Side-chain replacements in a minibinder against a Chloroflexota histidine phosphatase family protein

The target is a histidine phosphatase family protein from Chloroflexota.

Target sequence: MTSPEVVDSIAERLAMVPAEGDVALIVRHAERGEIPSGEFGTDVPLTARGVADAQRLGAALRSVREQVSTVSSPVLRCVQTAEAILRGGGLPGVAALDRMLGDPGPFVVDPEVSGKLFLQTGKFEIVHRQLSDAEPPPGMRLMAEGIELLLCPTTDNLGNQGRLNVYVTHDAVLSVLAATPFRSPLKTTGWPQYLEGLLLWRTAGLLQFSWRAFERASYSMRG

Starting binder: MSERERRDEAALRRMYELYRRVAKRRGLPEMSFEEFERYVRRKAEKNGRNINRILANFVLKLL

Computed backbone of the complex, before any changes:
């Protein structure tokens, strides 16, 4: 799916959510420059196309929802994405920052240990291990704990004021979040493209998840 | 008990404490650890999934 198709898909899926309810959208940052091997690329910015795509996403989101806010990983490319979304939507302001979205994200306990593993084995293998193994990779917490750390505050904010809260994160974090509600293998759920996103909202006490055009999941717990 | 079984047990106890905190916050009845463990293990056996994936989905049910 190309970046224009990703933006249109998010806007179409968002439009299908009841307008009065709050919605969370968790997205991968936009297109960035190349990250040299053996580096995290913390200072690698978005490409010009990445900025334009994020602005187009912002405009598309605002065509559906009047109230849009952003929270971002503190990593440069995520901040740039969040701010481009605001600008594209004609909104003032600066993205709020949250380290549960990245640097280090919700799954890391020891960044030195997990960072070395990331550089040695790569993000795909780490996510595969997170989703496949009962034991977390070195330097990381249990996947379920990380999911609670990120999604509990995200879902606690879901009321009925028609707000769209956009959370800008990294592909490795989003991959885990997208795979979990659908109980699918990673290769079936797919790796997030730039600006691809997971929608979350609540209807009649049921937490709803939407990923790509074909996947929805509903969750609730009763005592 | 194998090393894997000990690590699974430790993971289950950590998730049980998380479950209890969330259930208390939501005003839900609390299962005993033994009931919680049986639930999680039956789901894993029935669905062929590792316990970590089952626990993650359980968290989603609590949110």
């Amino acid at each position: 799916m190309t970046s224009p198709e990703v933006v249109d898909s998010i806007a179409e899926r968002l439009a299908m959510v009841p307008a009065e309810g709050d919605v969370a959208l968790i997205v991968r940052h936009a297109e960035r420059g190349e990250i040299p091997s053996g580096e995290f690329g913390t200072d690698v910015p978005l490409t010009a196309r990445g900025v334009a795509d994020a602005q187009r996403l912002g405009a598309a989101l605002r065509s559906v929802r009047e109230q849009v806010s952003t929270v971002s990983s503190p990593v440069l490319r995520c901040v740039q994405t969040a701010e481009a979304i605001l600008r594209g939507g004609g909104l003032p302001g600066v993205a709020a920052l949250d380290r549960m979205l990245g640097d280090p994200g919700p799954f890391v306990v020891d960044p030195e240990v997990s960072g070395k593993l990331f550089l040695q084995t790569g993000k795909f293998e780490i996510v595969h291990r997170q989703l496949s193994d009962a034991e977390p990779p070195p330097g990381m917490r249990l996947m379920a704990e990380g999911i609670e750390l990120l999604l509990c505050p995200t879902t606690d904010n879901l009321g009925n004021q028609g707000r769209l809260n956009v959370y800008v994160t990294h592909d490795a974090v989003l991959s885990v979040l997208a795979a979990t509600p659908f109980r699918s293998p990673l290769k079936t759920t797919g790796w997030p493209q730039y600006l691809e996103g997971l929608l979350l909202w609540r209807t009649a006490g049921l937490l709803q998840f939407s990923w790509r055009a074909f996947e929805r999941a509903s969750y609730s717990m009763r005592g | 008990m194998s090393e894997r079984e000990r690590r699974d047990e430790a993971a289950l106890r950590r998730m049980y404490e998380l479950y209890r905190r969330v259930a208390k916050r939501r005003g839900l009845p609390e299962m005993s650890f033994e009931e919680f463990e049986r639930y999680v293990r039956r789901k894993a056996e029935k669905n062929g999934r590792n316990i970590n994936r089952i626990l993650a989905n359980f968290v989603l049910k609590l949110l």

All structures here are computed, and every verdict on binding comes from evaluating their interfaces, with nothing measured.

1. The first mutant combines M15H and L18D in the binder's first helix, where Met15 rests on target Ala144 and Leu18 on target Glu145 and Glu148. Relative to the starting design, the initial incumbent, the pair seems to strongly disfavor complex formation. No reliable pose emerges. Placing a carboxylate beside two glutamates plausibly causes repulsion, although the histidine may also contribute.

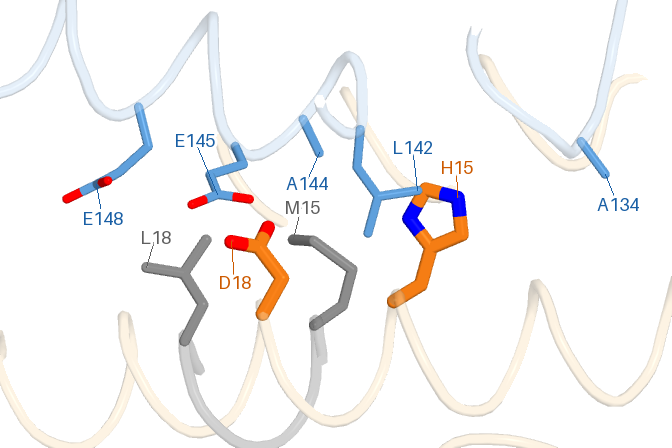
L18D and M15H near target Ala144, Glu145 and Glu148, with old side chains gray, new ones orange and target residues blue. Dashes in these pictures mark polar contacts in a single prediction; the discussion ignores those that don't recur across predictions.

2. N57F replaces an asparagine that hydrogen-bonds to target Tyr219 and touches Arg183; L63W replaces the terminal leucine, which lies against target Leu151 and Cys152. One would expect this mutant to bind more weakly than the incumbent. Trp63 adds contacts, including a hydrogen bond to target Thr155, but Phe57 merely leans on target Pro181. The lost polar bond or the added bulk could be responsible.

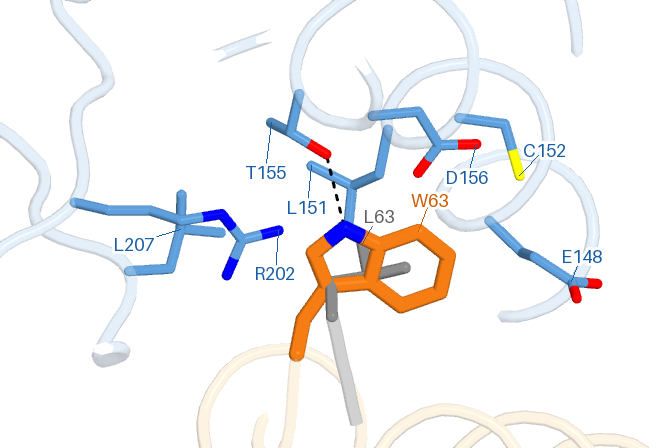
L63W beside target Leu151, Cys152, Thr155 and Leu207.

3. A10R alters an alanine with no steady target contact. R53M removes an arginine that touches target Leu131 and Met143 and hydrogen-bonds to the backbone of Ala179 and Ser184. The resulting sequence is predicted to bind more tightly and becomes the incumbent. Arg10 forms a salt bridge with target Glu135, and Met53 settles on target Thr180. Both the new ion pair and removing a charge from partly nonpolar surroundings may help.

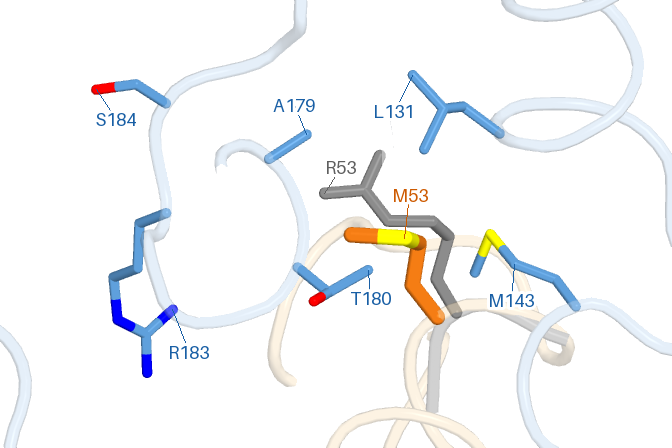
R53M among target Leu131, Met143, Ala179, Thr180 and Ser184.

4. K61S, L62F and L63Y remodel the binder's tail. Lys61 lies on target Tyr219, Leu62 grazes Met221, and Leu63 meets Leu151, Cys152 and Leu207. The computed result is a probable large loss in affinity. Ser61 and Phe62 contact target Met221, while Tyr63 hydrogen-bonds to target Glu148 but leaves Leu207. The contacts scarcely explain so large a loss, though an aromatic at position 63 again accompanies a decline.

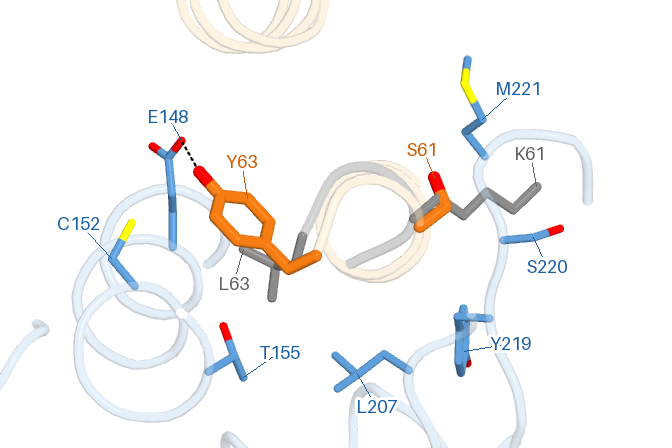
L63Y and K61S with target Glu148, Cys152, Leu207, Tyr219 and Met221.

5. R7K and A11V change a residue that brushes target Glu135 and one that rests on target Ala134. Introduced into the incumbent, they are predicted to be neutral for binding and are not kept. Val11 reaches both target residues and Lys7 remains marginal, but binder Arg10 loses its salt bridge, perhaps cancelling the added packing.

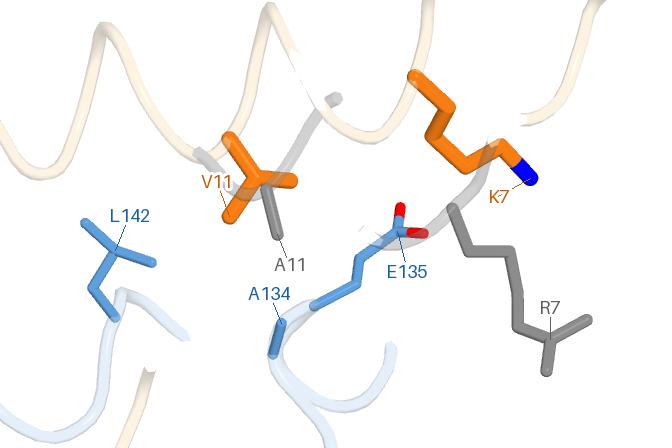
A11V and R7K near target Ala134, Glu135 and Leu142.

6. R49L removes a loop arginine bonded to the backbone of target Phe182, and A56S alters an alanine seated on target Ala144 and Thr180. Against the incumbent, which stays, the mutant likely ties in predicted binding. Leu49 lies against target Arg183, and Ser56 keeps the Ala144 contact. The loop's hydrogen bond appears dispensable, and serine is presumably small enough to fit.

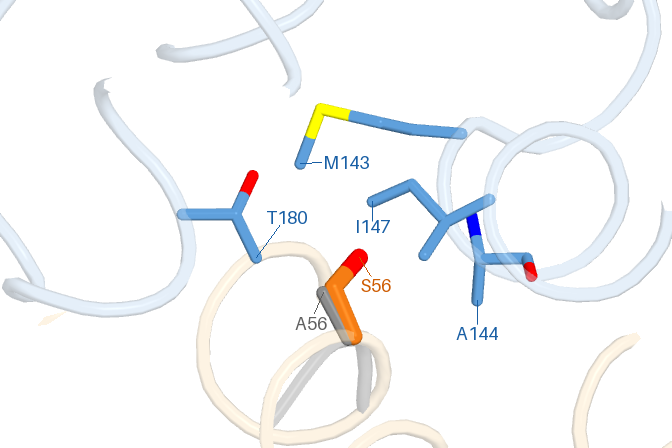
A56S beside target Met143, Ala144, Ile147 and Thr180.

7. A11M and V22Y enlarge two first-helix residues, one resting on target Ala134 and the other skimming target Glu148. Relative to the incumbent, they seem to disfavor complex formation in the model. Met11 extends to target Leu142, while Tyr22 gains nothing. Binder Arg10 and Arg21 lose salt bridges to target Glu135 and Glu145, suggesting that the bulk shifts the helix.

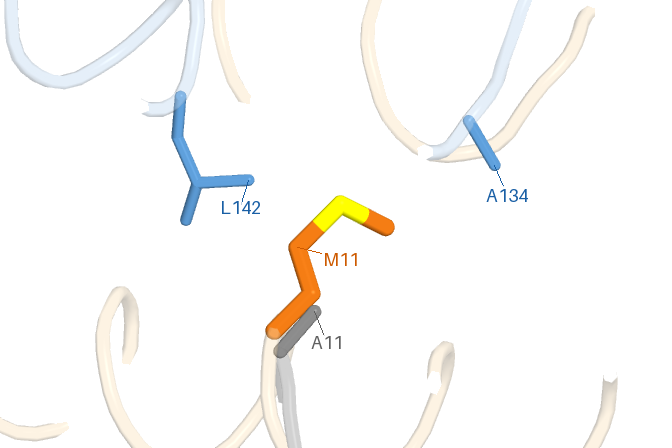
A11M near target Ala134 and Leu142, with the old binder laid onto the new pose.

8. N52A removes an amide that hydrogen-bonds to the backbone of target Gln130 and Asp133, and K61D reverses the charge of the lysine on target Tyr219. One would expect this mutant to bind more weakly than the incumbent. Ala52 makes only glancing contacts, Asp61 touches target Tyr219 and Met221, and binder Asn57 loses its bond to Tyr219. Either replacement could account for the decline.

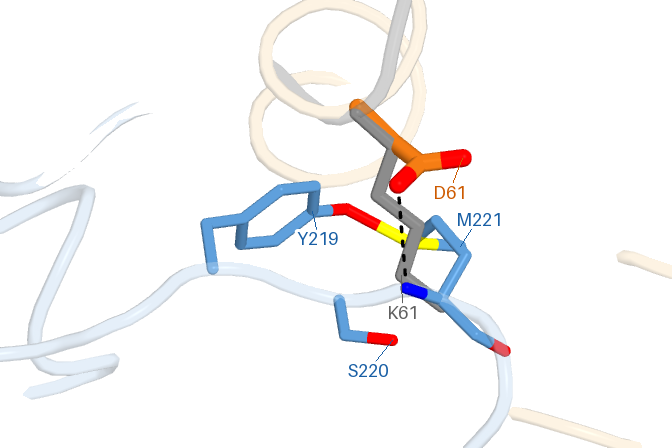
K61D beside target Tyr219, Ser220 and Met221.

9. The next replacements are R4Q, N50S and N57Q. Arg4 has no steady partner, Asn50 hydrogen-bonds to the backbone of target Leu131 and Ser132, and Asn57 bonds to target Tyr219. This sequence is predicted to bind more tightly and becomes the incumbent. Gln4 stays free and Ser50 barely reaches the target, but Gln57 bonds to the backbone of target Thr180, and binder Arg14 regains a salt bridge with target Glu145. Glutamine's longer reach is a plausible cause, though it is not tested alone.

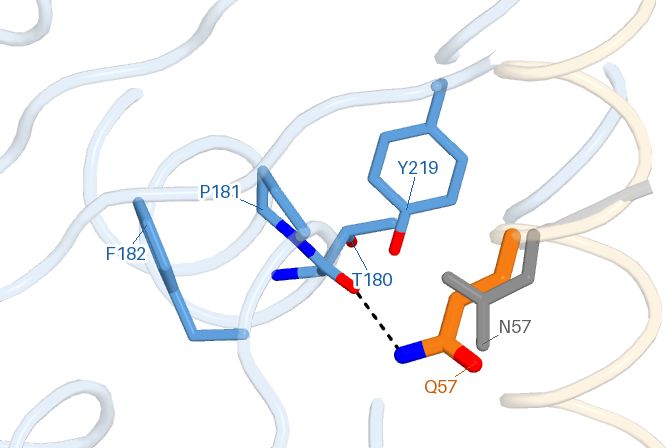
N57Q among target Thr180, Pro181, Phe182 and Tyr219.

10. R14Q neutralizes the arginine that pairs with target Glu145 and covers Leu142, while A56L enlarges the alanine on target Ala144. The prediction points to a large loss in affinity. Gln14 lacks the salt bridge and only grazes Leu142, and Leu56 presses on target Met143 as well as Ala144. Lost charge pairing and crowding, at a position that tolerated serine, may both matter.

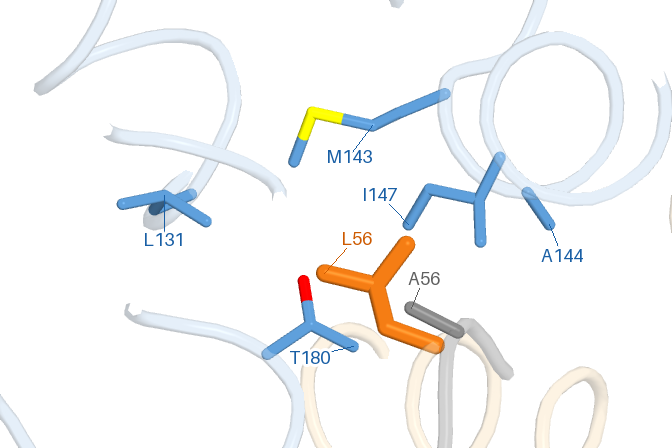
A56L among target Leu131, Met143, Ala144, Ile147 and Thr180.

11. R49K, N52R and K61P each replace a residue hydrogen-bonded to the target backbone: Arg49 at Arg183, Asn52 at Gln130 and Asp133, and Lys61 at Gly223. Introduced into the incumbent, they are a severe predicted setback for binding. Lys49 keeps its bond, Arg52 bonds extensively along the target backbone from Arg129 to Glu135, and Pro61 only touches target Tyr219. Proline may distort the binder's last helix, or arginine may be too large at position 52.

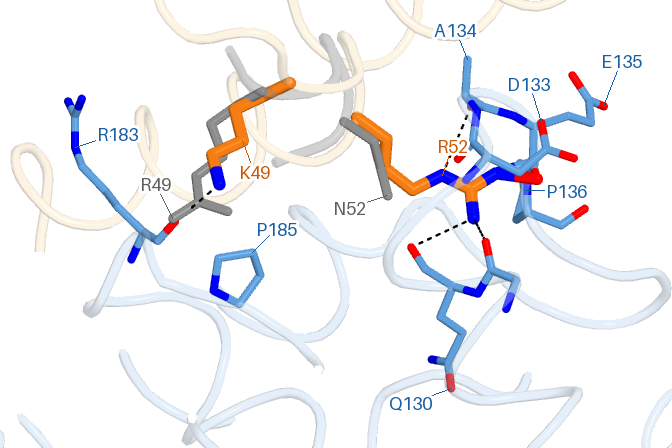
N52R and R49K with target Arg129, Gln130, Asp133, Glu135 and Arg183.

12. R7K, R26K and Q57R come together. Arg7 lies on target Glu135, Arg26 brushes target Met221, and Gln57 bonds to the backbone of target Thr180. Against the incumbent, the mutant likely draws level in modelled binding and is set aside. Lys7 keeps its contact, Lys26 has none, and Arg57 bonds to the backbone of both Thr180 and target Phe182. Either long hydrogen-bond donor apparently serves at position 57.

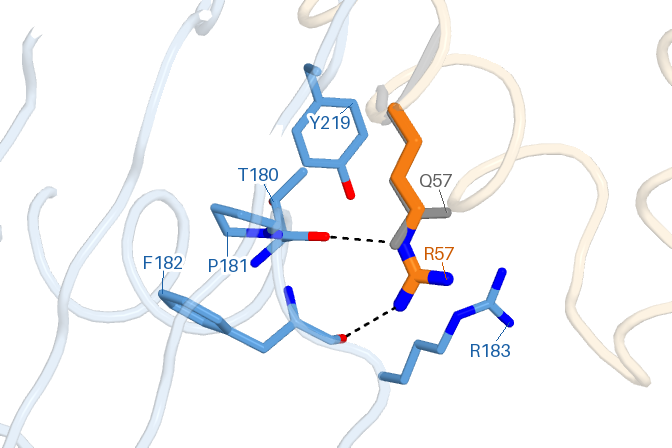
Q57R beside target Thr180, Phe182 and Arg183.

13. A11M, M15W and L55M alter the alanine on target Leu142, the methionine on Leu142 and Ala144, and a leucine that skims Ala144. Relative to the incumbent, they seem to hinder formation of the modelled complex. Met11 moves to target Glu135, Trp15 trades Ala144 for target Ala134, and Met55 stays peripheral. As in mutant 7, binder Arg10 loses its salt bridge, consistent with limited room beneath the first helix.

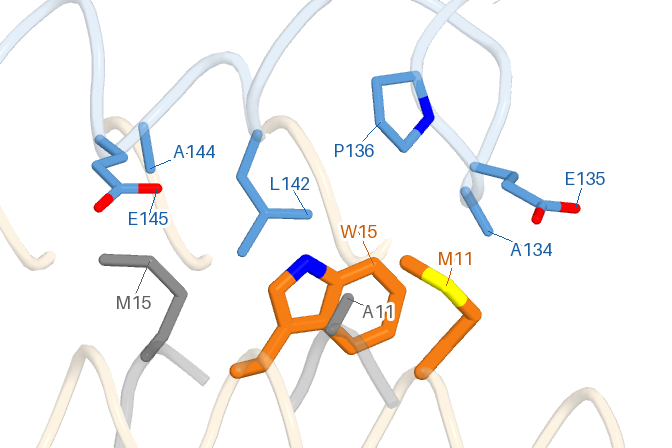
M15W and A11M near target Ala134, Glu135, Leu142 and Ala144.

14. R7K is paired with N52A. Arg7 contacts target Glu135, and Asn52 bonds to the backbone of target Gln130 and Asp133. One would expect this mutant to bind more tightly, and it becomes the incumbent. Lys7 keeps its contact and Ala52 touches only lightly, but binder Ser50 and Ile51 now rest on target Ser132 and Ala134. Since R7K appeared in two neutral mutants, the smaller residue at 52 probably helps by letting its neighbors settle. That casts suspicion on K61D in mutant 8, although the backgrounds differ.

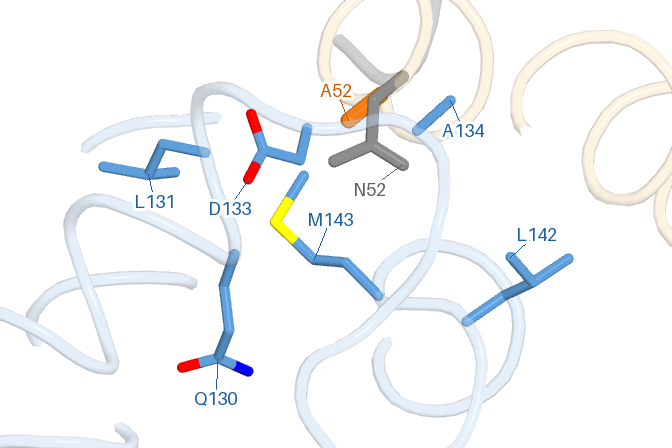
N52A among target Gln130, Asp133, Ala134 and Met143.

15. R21K changes an arginine now without a steady partner, and L55I a leucine that grazes target Ala144. The sequence carrying both is predicted to bind more loosely than the incumbent. Lys21 pairs with target Glu148 and Ile55 meets Ala144, but binder Arg14 loses its salt bridge and binder Val59 leaves Ala144. Isoleucine, branched close to the backbone, may sit poorly in this helix.

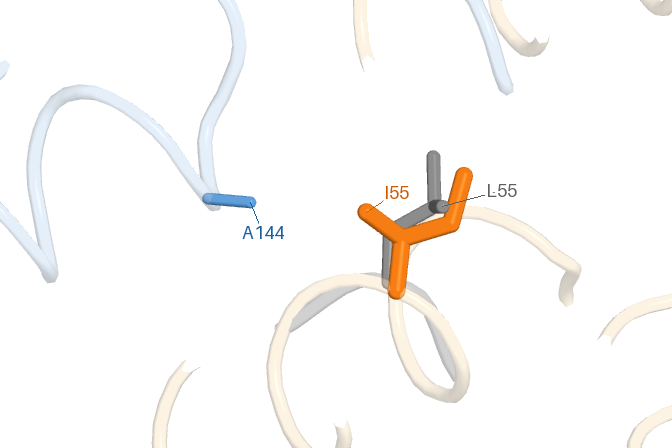
L55I beside target Ala144.

16. A11V enlarges the alanine on target Ala134, while M15G removes the side chain lying on target Ala144. The calculation indicates a probable gain in affinity, and this mutant becomes the incumbent. Val11 spans target Ala134 and Glu135, Gly15 barely meets target Leu142, and binder Leu18, Val22 and Ala52 gain contacts with target Ala144, Glu148 and Ala134, respectively. Valine brought no gain in mutant 5, so the space freed at 15 may let the helix seat better.

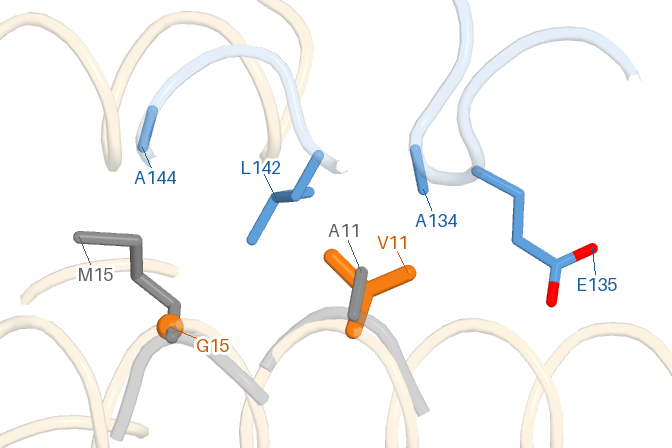
A11V and M15G near target Ala134, Glu135, Leu142 and Ala144.

17. R21K and N47Q replace two binder residues, neither in steady contact with the target. Introduced into the incumbent, they are predicted to leave binding about the same and are not kept. Lys21 again pairs with target Glu148, while Gln47 stays free. This bridge apparently adds little, and its harmlessness here points to L55I as the likelier liability in mutant 15.

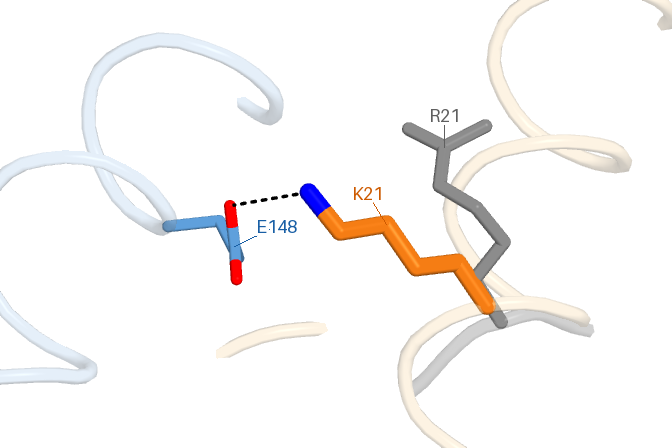
R21K beside target Glu148.

The best design is mutant 16, which carries R4Q, R7K, A10R, A11V, M15G, N50S, N52A, R53M and N57Q. Its modelled interface is confident, and it is predicted to bind far better than the starting design.

Final binder: MSEQERKDERVLRRGYELYRRVAKRRGLPEMSFEEFERYVRRKAEKNGRSIAMILAQFVLKLL

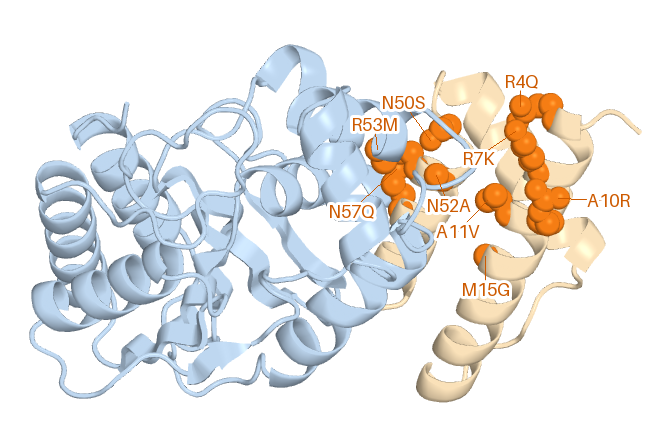
The final complex, with the target pale blue, the binder pale orange and the side chains that differ from the start as orange spheres.

The predictions favor a binder whose first helix offers positive charge to the target's acidic residues. Binder Arg10 pairs with Glu135 and Arg14 with Glu145, and in the final model Arg25 and Arg26 reach Glu148 and Asp156. Among these charges, valine at 11 and leucine at 18 supply packing, with glycine at 15 apparently leaving room.

The last helix is favored to be largely nonpolar: binder Met53 against target Leu131, Met143 and Thr180, Leu60 against Thr180, Pro181 and Phe209, and Leu63 against Leu151 and Cys152. Small residues suit binder positions 52 and 56, facing target Ala134 and Ala144, and position 57 suits a long donor to the backbone of target Thr180.

Because replacements always came in groups, the cautions are inferences. The predictions argue against an acid at binder position 18, losing the charge at 14, bulky residues at 11, 15, 52 or 56, isoleucine at 55, aromatics at 57 or 63, and serine, aspartate or proline in place of Lys61. Extra contacts alone do not ensure better predicted binding, and two of the favored mutants include a smaller side chain that seems to let neighboring residues fit.